Q: What makes this site a hard one for a small protein to hold?

A: Its surface is mixed. Leucines, valines, a phenylalanine and a tyrosine want oily company, but lysine and arginines sit right beside them and want negative charge. A binder has to serve both along two helices and the loop between them.

Q: Then let me set out the pair. The target is a DUF4164 family protein from Alphaproteobacteria, possibly just one domain of it.
Target sequence: MAEPQDMILPLLREMRTEIHSGFERIDRKLEEHDTRFDKLERRFDNLREAVNGESVLGRYAAAQVEERLDALEKRLAALEKAG
The binder is a 93-residue minibinder, and it serves as the first baseline.
Starting binder sequence: SSEEDYARLEQFMLEQLELVREGKMSATEAFDRGEARLQEVARKNPDISPERLNKAHGDFANALLTLVAFDPNATDEEYERLQSVVKAVEENQ

The two are predicted to dock like this:
């Protein structure tokens, strides 16, 4: 019959494996999110260069770009402060 | 008058943009509706310059593109389709 400590060590190793797997999944998600942020930044830059303020529709577009970029900057600042 | 029709076209386009922003209409449907209304205005008002109508068309397409670019549920395919339309409109200016 296995002693209680003989059962504890295999259990701890299994928990360590599960924790490592969880961190690997989190790392993959973080890399995926980094890629998505890079894409959004490039799209923001392209849109800001393309829109103009000479028409009602152009001013609408410019306001949307500025509002969304400001919101993203605030969210990023909040995440950096929390992290 | 042609100025009244042009102003109504712009207002109609703003209304479509709001529906897309609120998630009540797809960007594709809004673009099609704006294009159809623009063609109607052009047909009724030959005195409105093609250049002016093309600018309204391009500005509307760009505004839709800004909404799609910020939509977390929008696909890359939807964005790229709208971007190709915007480029085609600009090339016709």
């Amino acid at each position: 019959m296995a002693e209680p400590q003989d059962m504890i060590l295999p259990l701890l190793r299994e928990m360590r494996t599960e924790i490592h797997s969880g961190f690997e999944r989190i790392d993959r998600k973080l890399e995926e999110h980094d890629t998505r942020f890079d894409k959004l930044e490039r799209r923001f830059d392209n849109l800001r260069e393309a829109v103009n303020g000479e028409s009602v529709l152009g001013r609408y577009a410019a306001a949307q770009v500025e509002e969304r970029l400001d919101a993203l900057e605030k969210r990023l600042a909040a995440l950096e402060k929390a992290g | 008058s042609s100025e009244e029709d042009y102003a109504r076209l712009e207002q109609f386009m703003l209304e479509q943009l709001e529906l897309v922003r609120e998630g009540k209409m797809s960007a594709t449907e809004a673009f099609d509706r704006g294009e159809a209304r623009l063609q109607e205005v052009a047909r009724k008002n030959p005195d409105i310059s093609p250049e002016r109508l093309n600018k309204a068309h391009g500005d509307f397409a760009n505004a839709l593109l800004t909404l799609v670019a910020f939509d977390p549920n929008a696909t890359d395919e939807e964005y790229e389709r709208l971007q190709s339309v915007v480029k085609a409109v600009e090339e016709n200016q």

A: One caution first: the structures are computed models, and whether each swap helps, hurts or leaves binding alone is also a computed judgement, not a measurement.

Q: Start on the binder's helix 3. Does the T66Y variant outperform the baseline at binding?

A: No, it is predicted to underperform, so T66 stays. In the baseline, T66 packs against the target's L47, A61 and V65. With tyrosine there, the model gives no trustworthy pose, so the new contacts can't be read. Probably the side chain is simply too big for a spot that a small threonine fills.

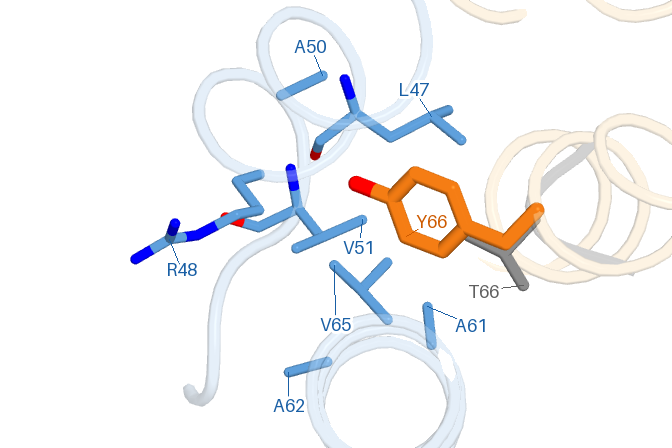
T66Y, with the old side chain in gray, the new one in orange and target residues including L47, A61 and V65 in blue, laid onto the earlier design's pose. The close-ups each come from a single predicted structure, whose polar contacts are dashed; the discussion ignores those that don't recur across predictions.

Q: Next, three swaps together: F70A in a loop, with Y79F and E91D on helix 4. Is this likely to make the binder stickier toward the target?

A: No, the prediction is less sticky, and the baseline is kept. F70 packs on the target's F44 and R68, and Y79 lies against R43, while E91 has no steady contact. The variant's placement is too uncertain to show what replaces these. Alanine gives up the ring and offers no charge in exchange, which may hurt, but the three swaps can't be separated.

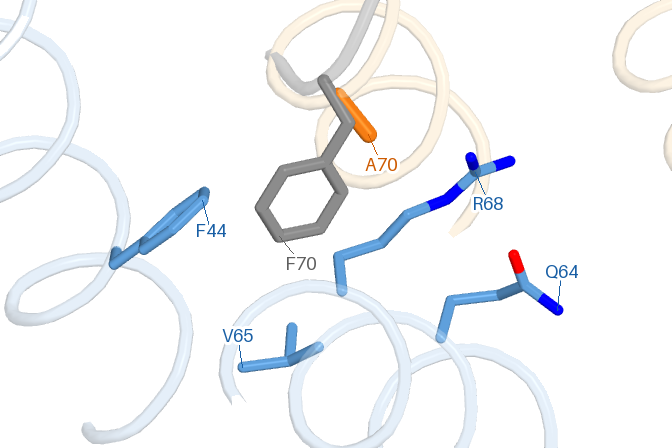
F70A laid onto the earlier design's pose, near target residues F44, Q64, V65 and R68.

Q: Assume M13Q were introduced on helix 1. Is binding to the target predicted to drop?

A: Yes, it's predicted to drop, so M13 remains. That methionine packs on the target's L57. The model can't settle on a pose with glutamine, but the likely reason is polarity: an amide is a poorer partner for a leucine than an oily side chain.

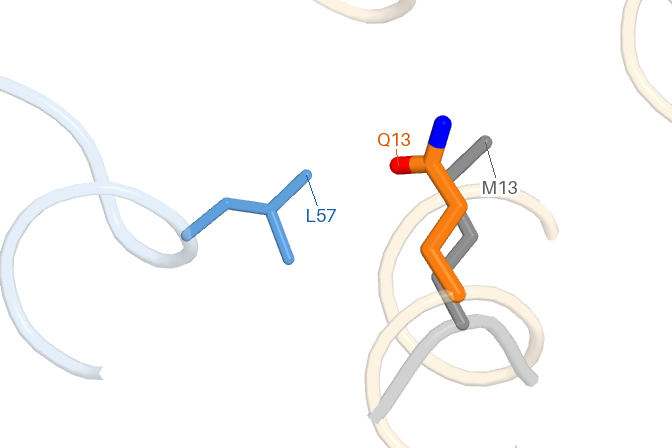
M13Q beside target residue L57.

Q: Staying on helix 1, would a variant with L17M, E18W and R21K be preferred over the baseline?

A: No, the baseline is predicted to bind better and carries on. All three residues lie near the target's Y60: L17 packs on it, E18 hydrogen-bonds to it, and R21 only grazes it and Q64. The variant's own contacts are not reliably modelled. Tryptophan can't supply the carboxylate that E18 offers Y60, a plausible cost, though the blame could lie with any of the three.

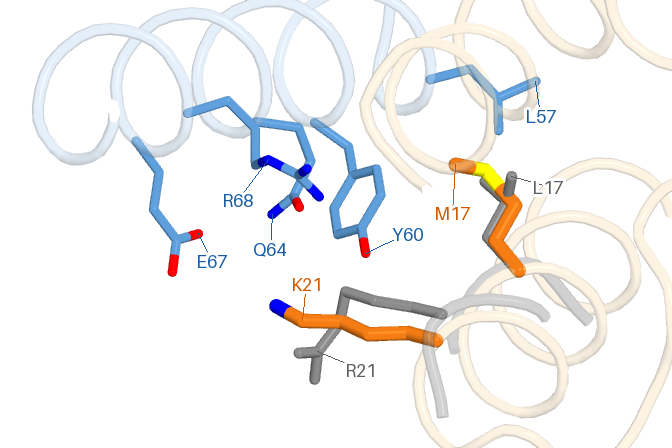
R21K and L17M near target residues L57, Y60, Q64, E67 and R68.

Q: Back to helix 3. Does the N62V variant outperform the baseline?

A: Yes, it is predicted to outperform, and V62 joins the baseline. N62 makes only glancing contact with the target's A50 and V51, whereas V62 packs against both. Nearby, the binder's F60 also comes to rest on L57. An oily side chain probably suits this alanine and valine better than a polar amide does.

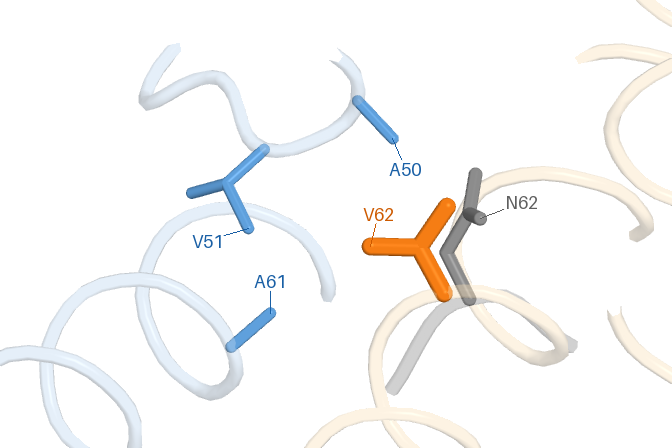
N62V against target residues A50, V51 and A61.

Q: On helix 4, is D76Y likely to make the binder stickier?

A: No, likely less sticky by the prediction, so D76 is retained. It forms salt bridges with the target's K39 and R43. No dependable pose emerges for the tyrosine, but it carries no negative charge to answer those two positive residues, which probably explains the loss.

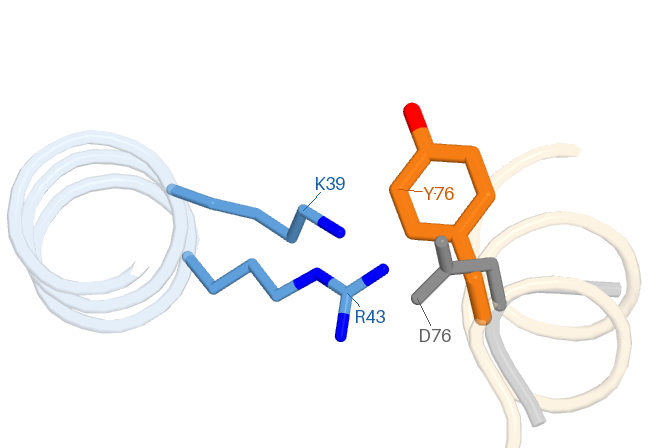
D76Y laid onto the earlier design's pose, facing target residues K39 and R43.

Q: Assume A56N were introduced on helix 3. Is binding predicted to drop?

A: No, it's predicted to rise, and N56 is carried forward. The contacts don't explain why. Alanine and asparagine alike have only a slight brush with the target's L57, and F60 loses its packing on that same leucine. This gain is best taken as a result without a visible cause.

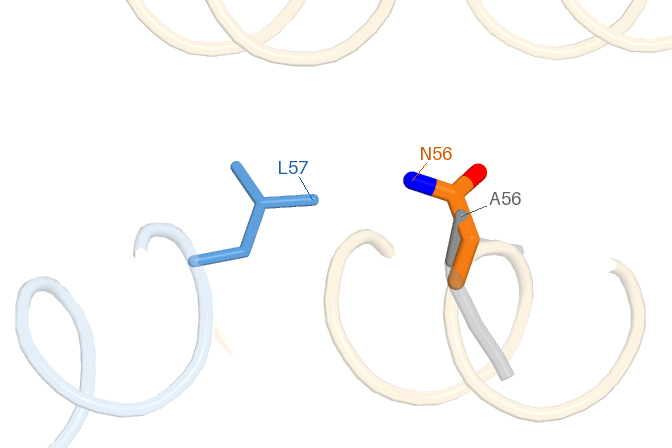
A56N near target residue L57.

Q: Now three swaps on helix 3: V62L, L65P and L67F. Would this variant be preferred over the baseline for engaging the target?

A: No, the baseline is predicted to bind better, and by a wide margin; none of the three is kept. V62 packs on the target's A50 and V51, L65 on L47, and L67 on Y60 and Q64, so the swaps disturb a whole row of contacts. The variant's pose is unclear. Proline tends to break helices, which makes L65P a natural suspect, but nothing here isolates it.

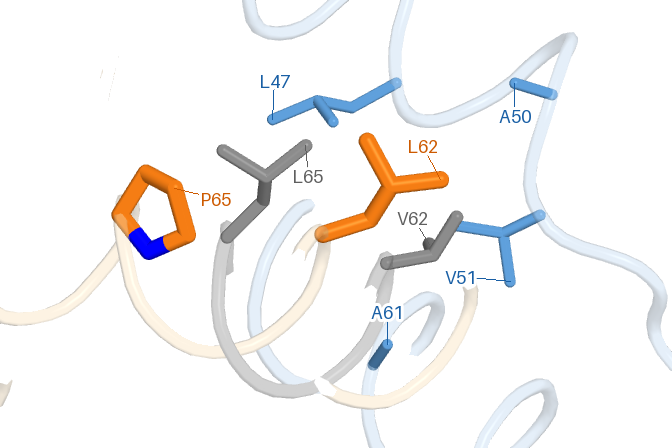
V62L and L65P near target residues L47, A50, V51 and A61.

Q: Return to the loop. Does the F70D variant outperform the baseline?

A: Yes, it is predicted to outperform, and D70 enters the baseline. F70 packs on the target's L40, F44, L47 and R68. D70 gives up L47 but keeps the other three and adds a salt bridge to R68. Close by, A69 now packs on F44 and D59 on N52. The new charge pairing with an arginine probably more than repays the lost ring.

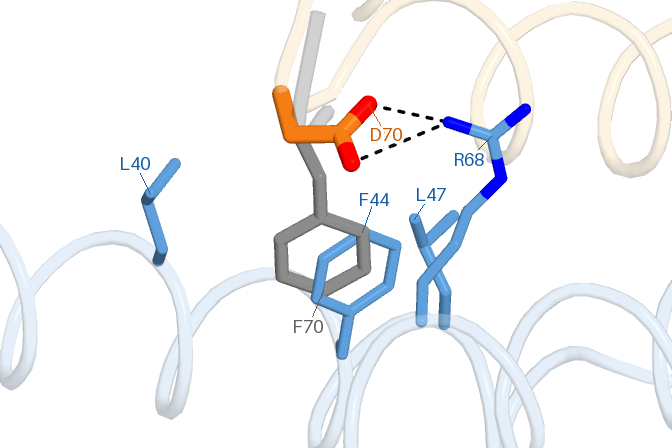
F70D among target residues L40, F44, L47 and R68.

Q: Is L67I on helix 3 likely to make the binder stickier?

A: No, the prediction is less sticky, so L67 stays. Leucine packs on both Y60 and Q64 of the target, while isoleucine keeps only Y60. The two side chains are equally oily, so the difference is probably one of shape: the branch sits in a different place and reaches less of the surface.

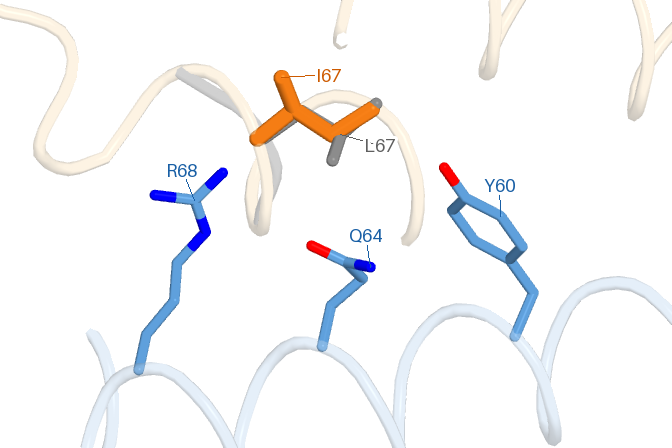
L67I near target residues Y60, Q64 and R68.

Q: Assume K55H and T66V on helix 3 and E90R on helix 4 were introduced together. Is binding predicted to drop?

A: No, it's predicted to rise, and all three swaps are carried forward. V66 still packs on the target's L47 and V65, trading A61 for Q64. R90 gains a hydrogen bond from its side chain to the backbone of A50, where E90 had no steady contact. Position 55 touches nothing steadily before or after, and D59 loses its packing on N52. The oilier V66 and the new bond from R90 may both help, but their shares are unknown.

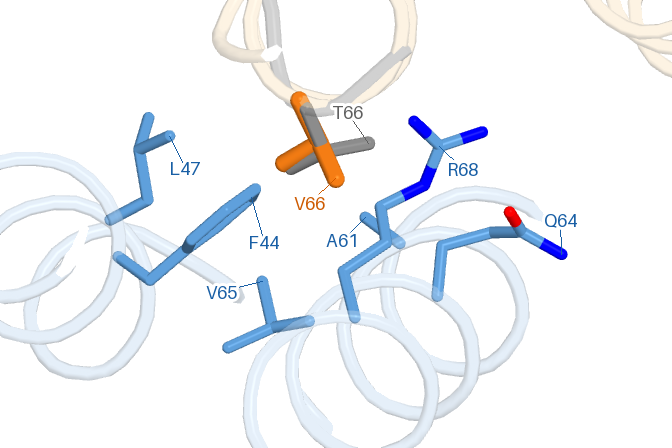
T66V near target residues F44, L47, A61, Q64, V65 and R68.

Q: Would the N54A variant, also on helix 3, be preferred over the baseline?

A: Neither is predicted to bind better, so N54 stays. Neither side chain has a steady contact with the target, which fits the level result. D59 regains its packing on N52, with no visible benefit overall.

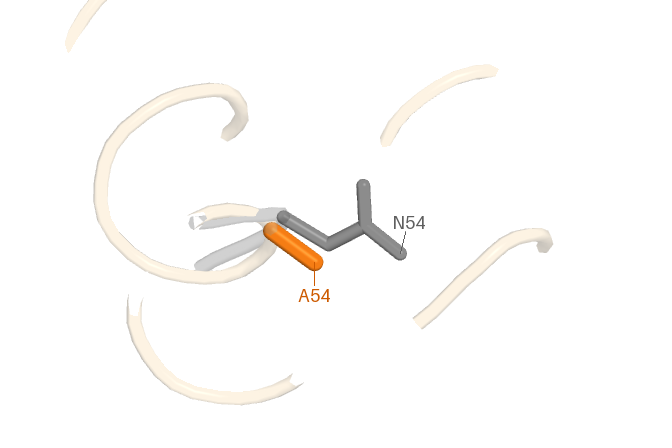
N54A, with no target residue close enough to be drawn.

Q: Does the L67F variant outperform the baseline?

A: No, it is predicted to underperform, and L67 is kept. F67 holds on to the target's Y60 and Q64 and even adds R68, while E18 gains packing on Y60. But the A69 backbone loses its hydrogen bond to R43, and D70 loses its packing on L40. The bulkier ring probably gains its own contact at its neighbours' expense.

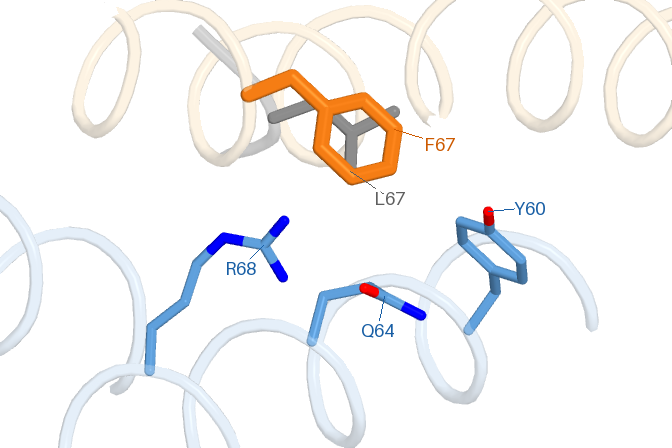
L67F near target residues Y60, Q64 and R68.

Q: Is E80D on helix 4 likely to make the binder stickier?

A: No, stickiness is predicted to be about unchanged, so E80 stays. Neither residue steadily touches the target, and the swap keeps the negative charge, so little is expected to change.

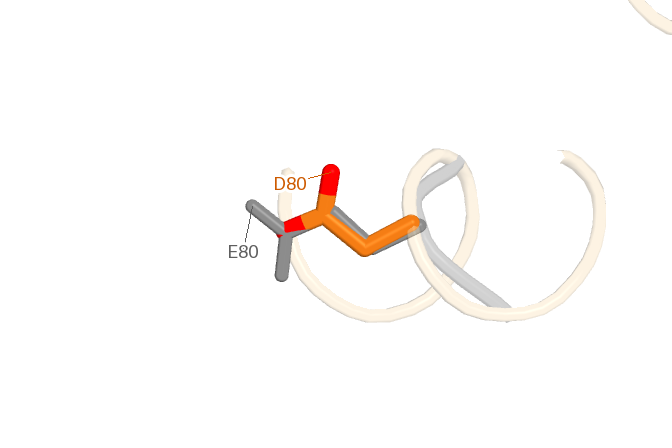
E80D, with no target residue close enough to be drawn.

Q: Assume E22A were introduced on helix 1. Is binding predicted to drop?

A: No, it's predicted to stay about level, and E22 remains. This swap does remove a charge, but from a position with no steady target contact. Elsewhere D59 shifts its packing from the target's L57 to N52, apparently with little net effect.

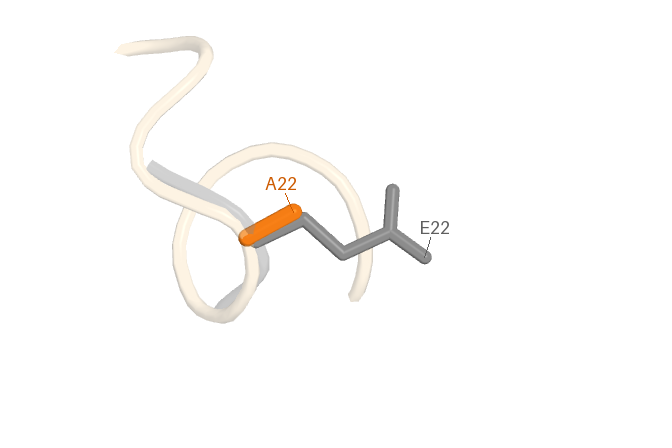
E22A, with no target residue close enough to be drawn.

Q: Would the E18D variant, on the same helix, be preferred over the baseline?

A: Neither is predicted to bind better, so E18 stays. Aspartate keeps the hydrogen bond to the target's Y60, and D59 gains packing on N52. Both side chains carry the same acidic group, which probably explains the tie.

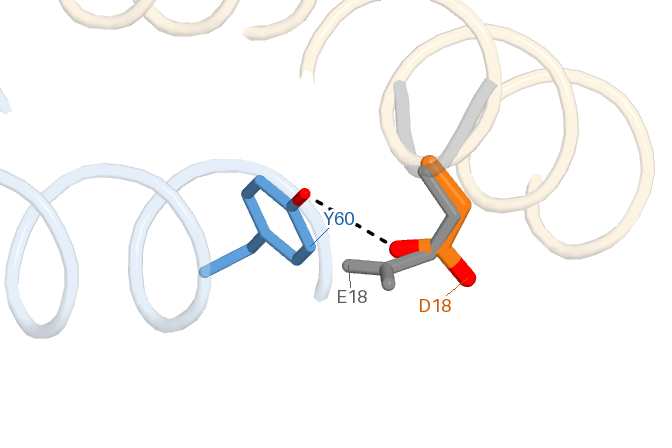
E18D beside target residue Y60.

Q: On helix 4, does the Q83E variant outperform the baseline?

A: No, the two are predicted to perform about alike, and Q83 stays. Neither side chain has a steady target contact, so the added negative charge seems to have no close partner here.

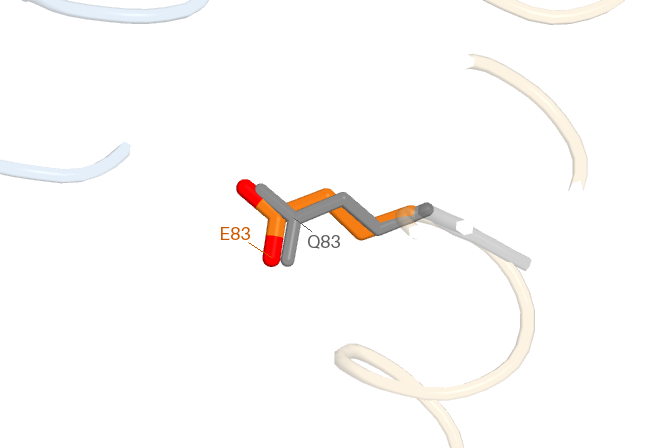
Q83E, with no target residue close enough to be drawn.

Q: Which design comes out best overall?

A: The baseline as it now stands, carrying N62V, A56N, F70D, K55H, T66V and E90R. It is predicted to bind far better than the starting binder, with a confidently modelled interface.
Best design sequence: SSEEDYARLEQFMLEQLELVREGKMSATEAFDRGEARLQEVARKNPDISPERLNHNHGDFAVALLVLVADDPNATDEEYERLQSVVKAVRENQ

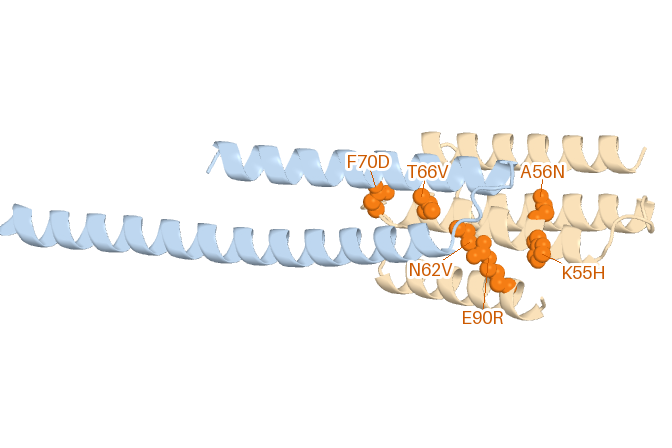
The whole final complex, with the target in pale blue, the binder in pale orange and the side chains that differ from the start as orange spheres.

Q: So what does this target want from a binder?

A: The predictions favor oily side chains of the right size on helices 1 and 3. M13 suits L57 better than a polar glutamine does. V62 suits A50 and V51 better than asparagine. Position 67 wants leucine itself, since isoleucine and phenylalanine both fall short. Position 66 favors something modest: tyrosine does worse, while valine appears in a winning trio. L14 and L65 also pack on the oily surface; L14 is never varied, and L65 changes only within a group that fares far worse.

Acids belong opposite the target's basic residues: D76 for K39 and R43, D70 for R68. An acid at 18 serves Y60, with glutamate and aspartate equally good. R90 may help by reaching the backbone of A50, though it arrives with two other swaps.

What to avoid is bulk at 66 or 67, a polar amide at 13 or 62, and loss of the acid at 76. A proline at 65 is a risk too, though it is never tested alone. Swaps at 22, 54, 80 and 83, away from steady contact, change little, while the gain from N56 remains unexplained.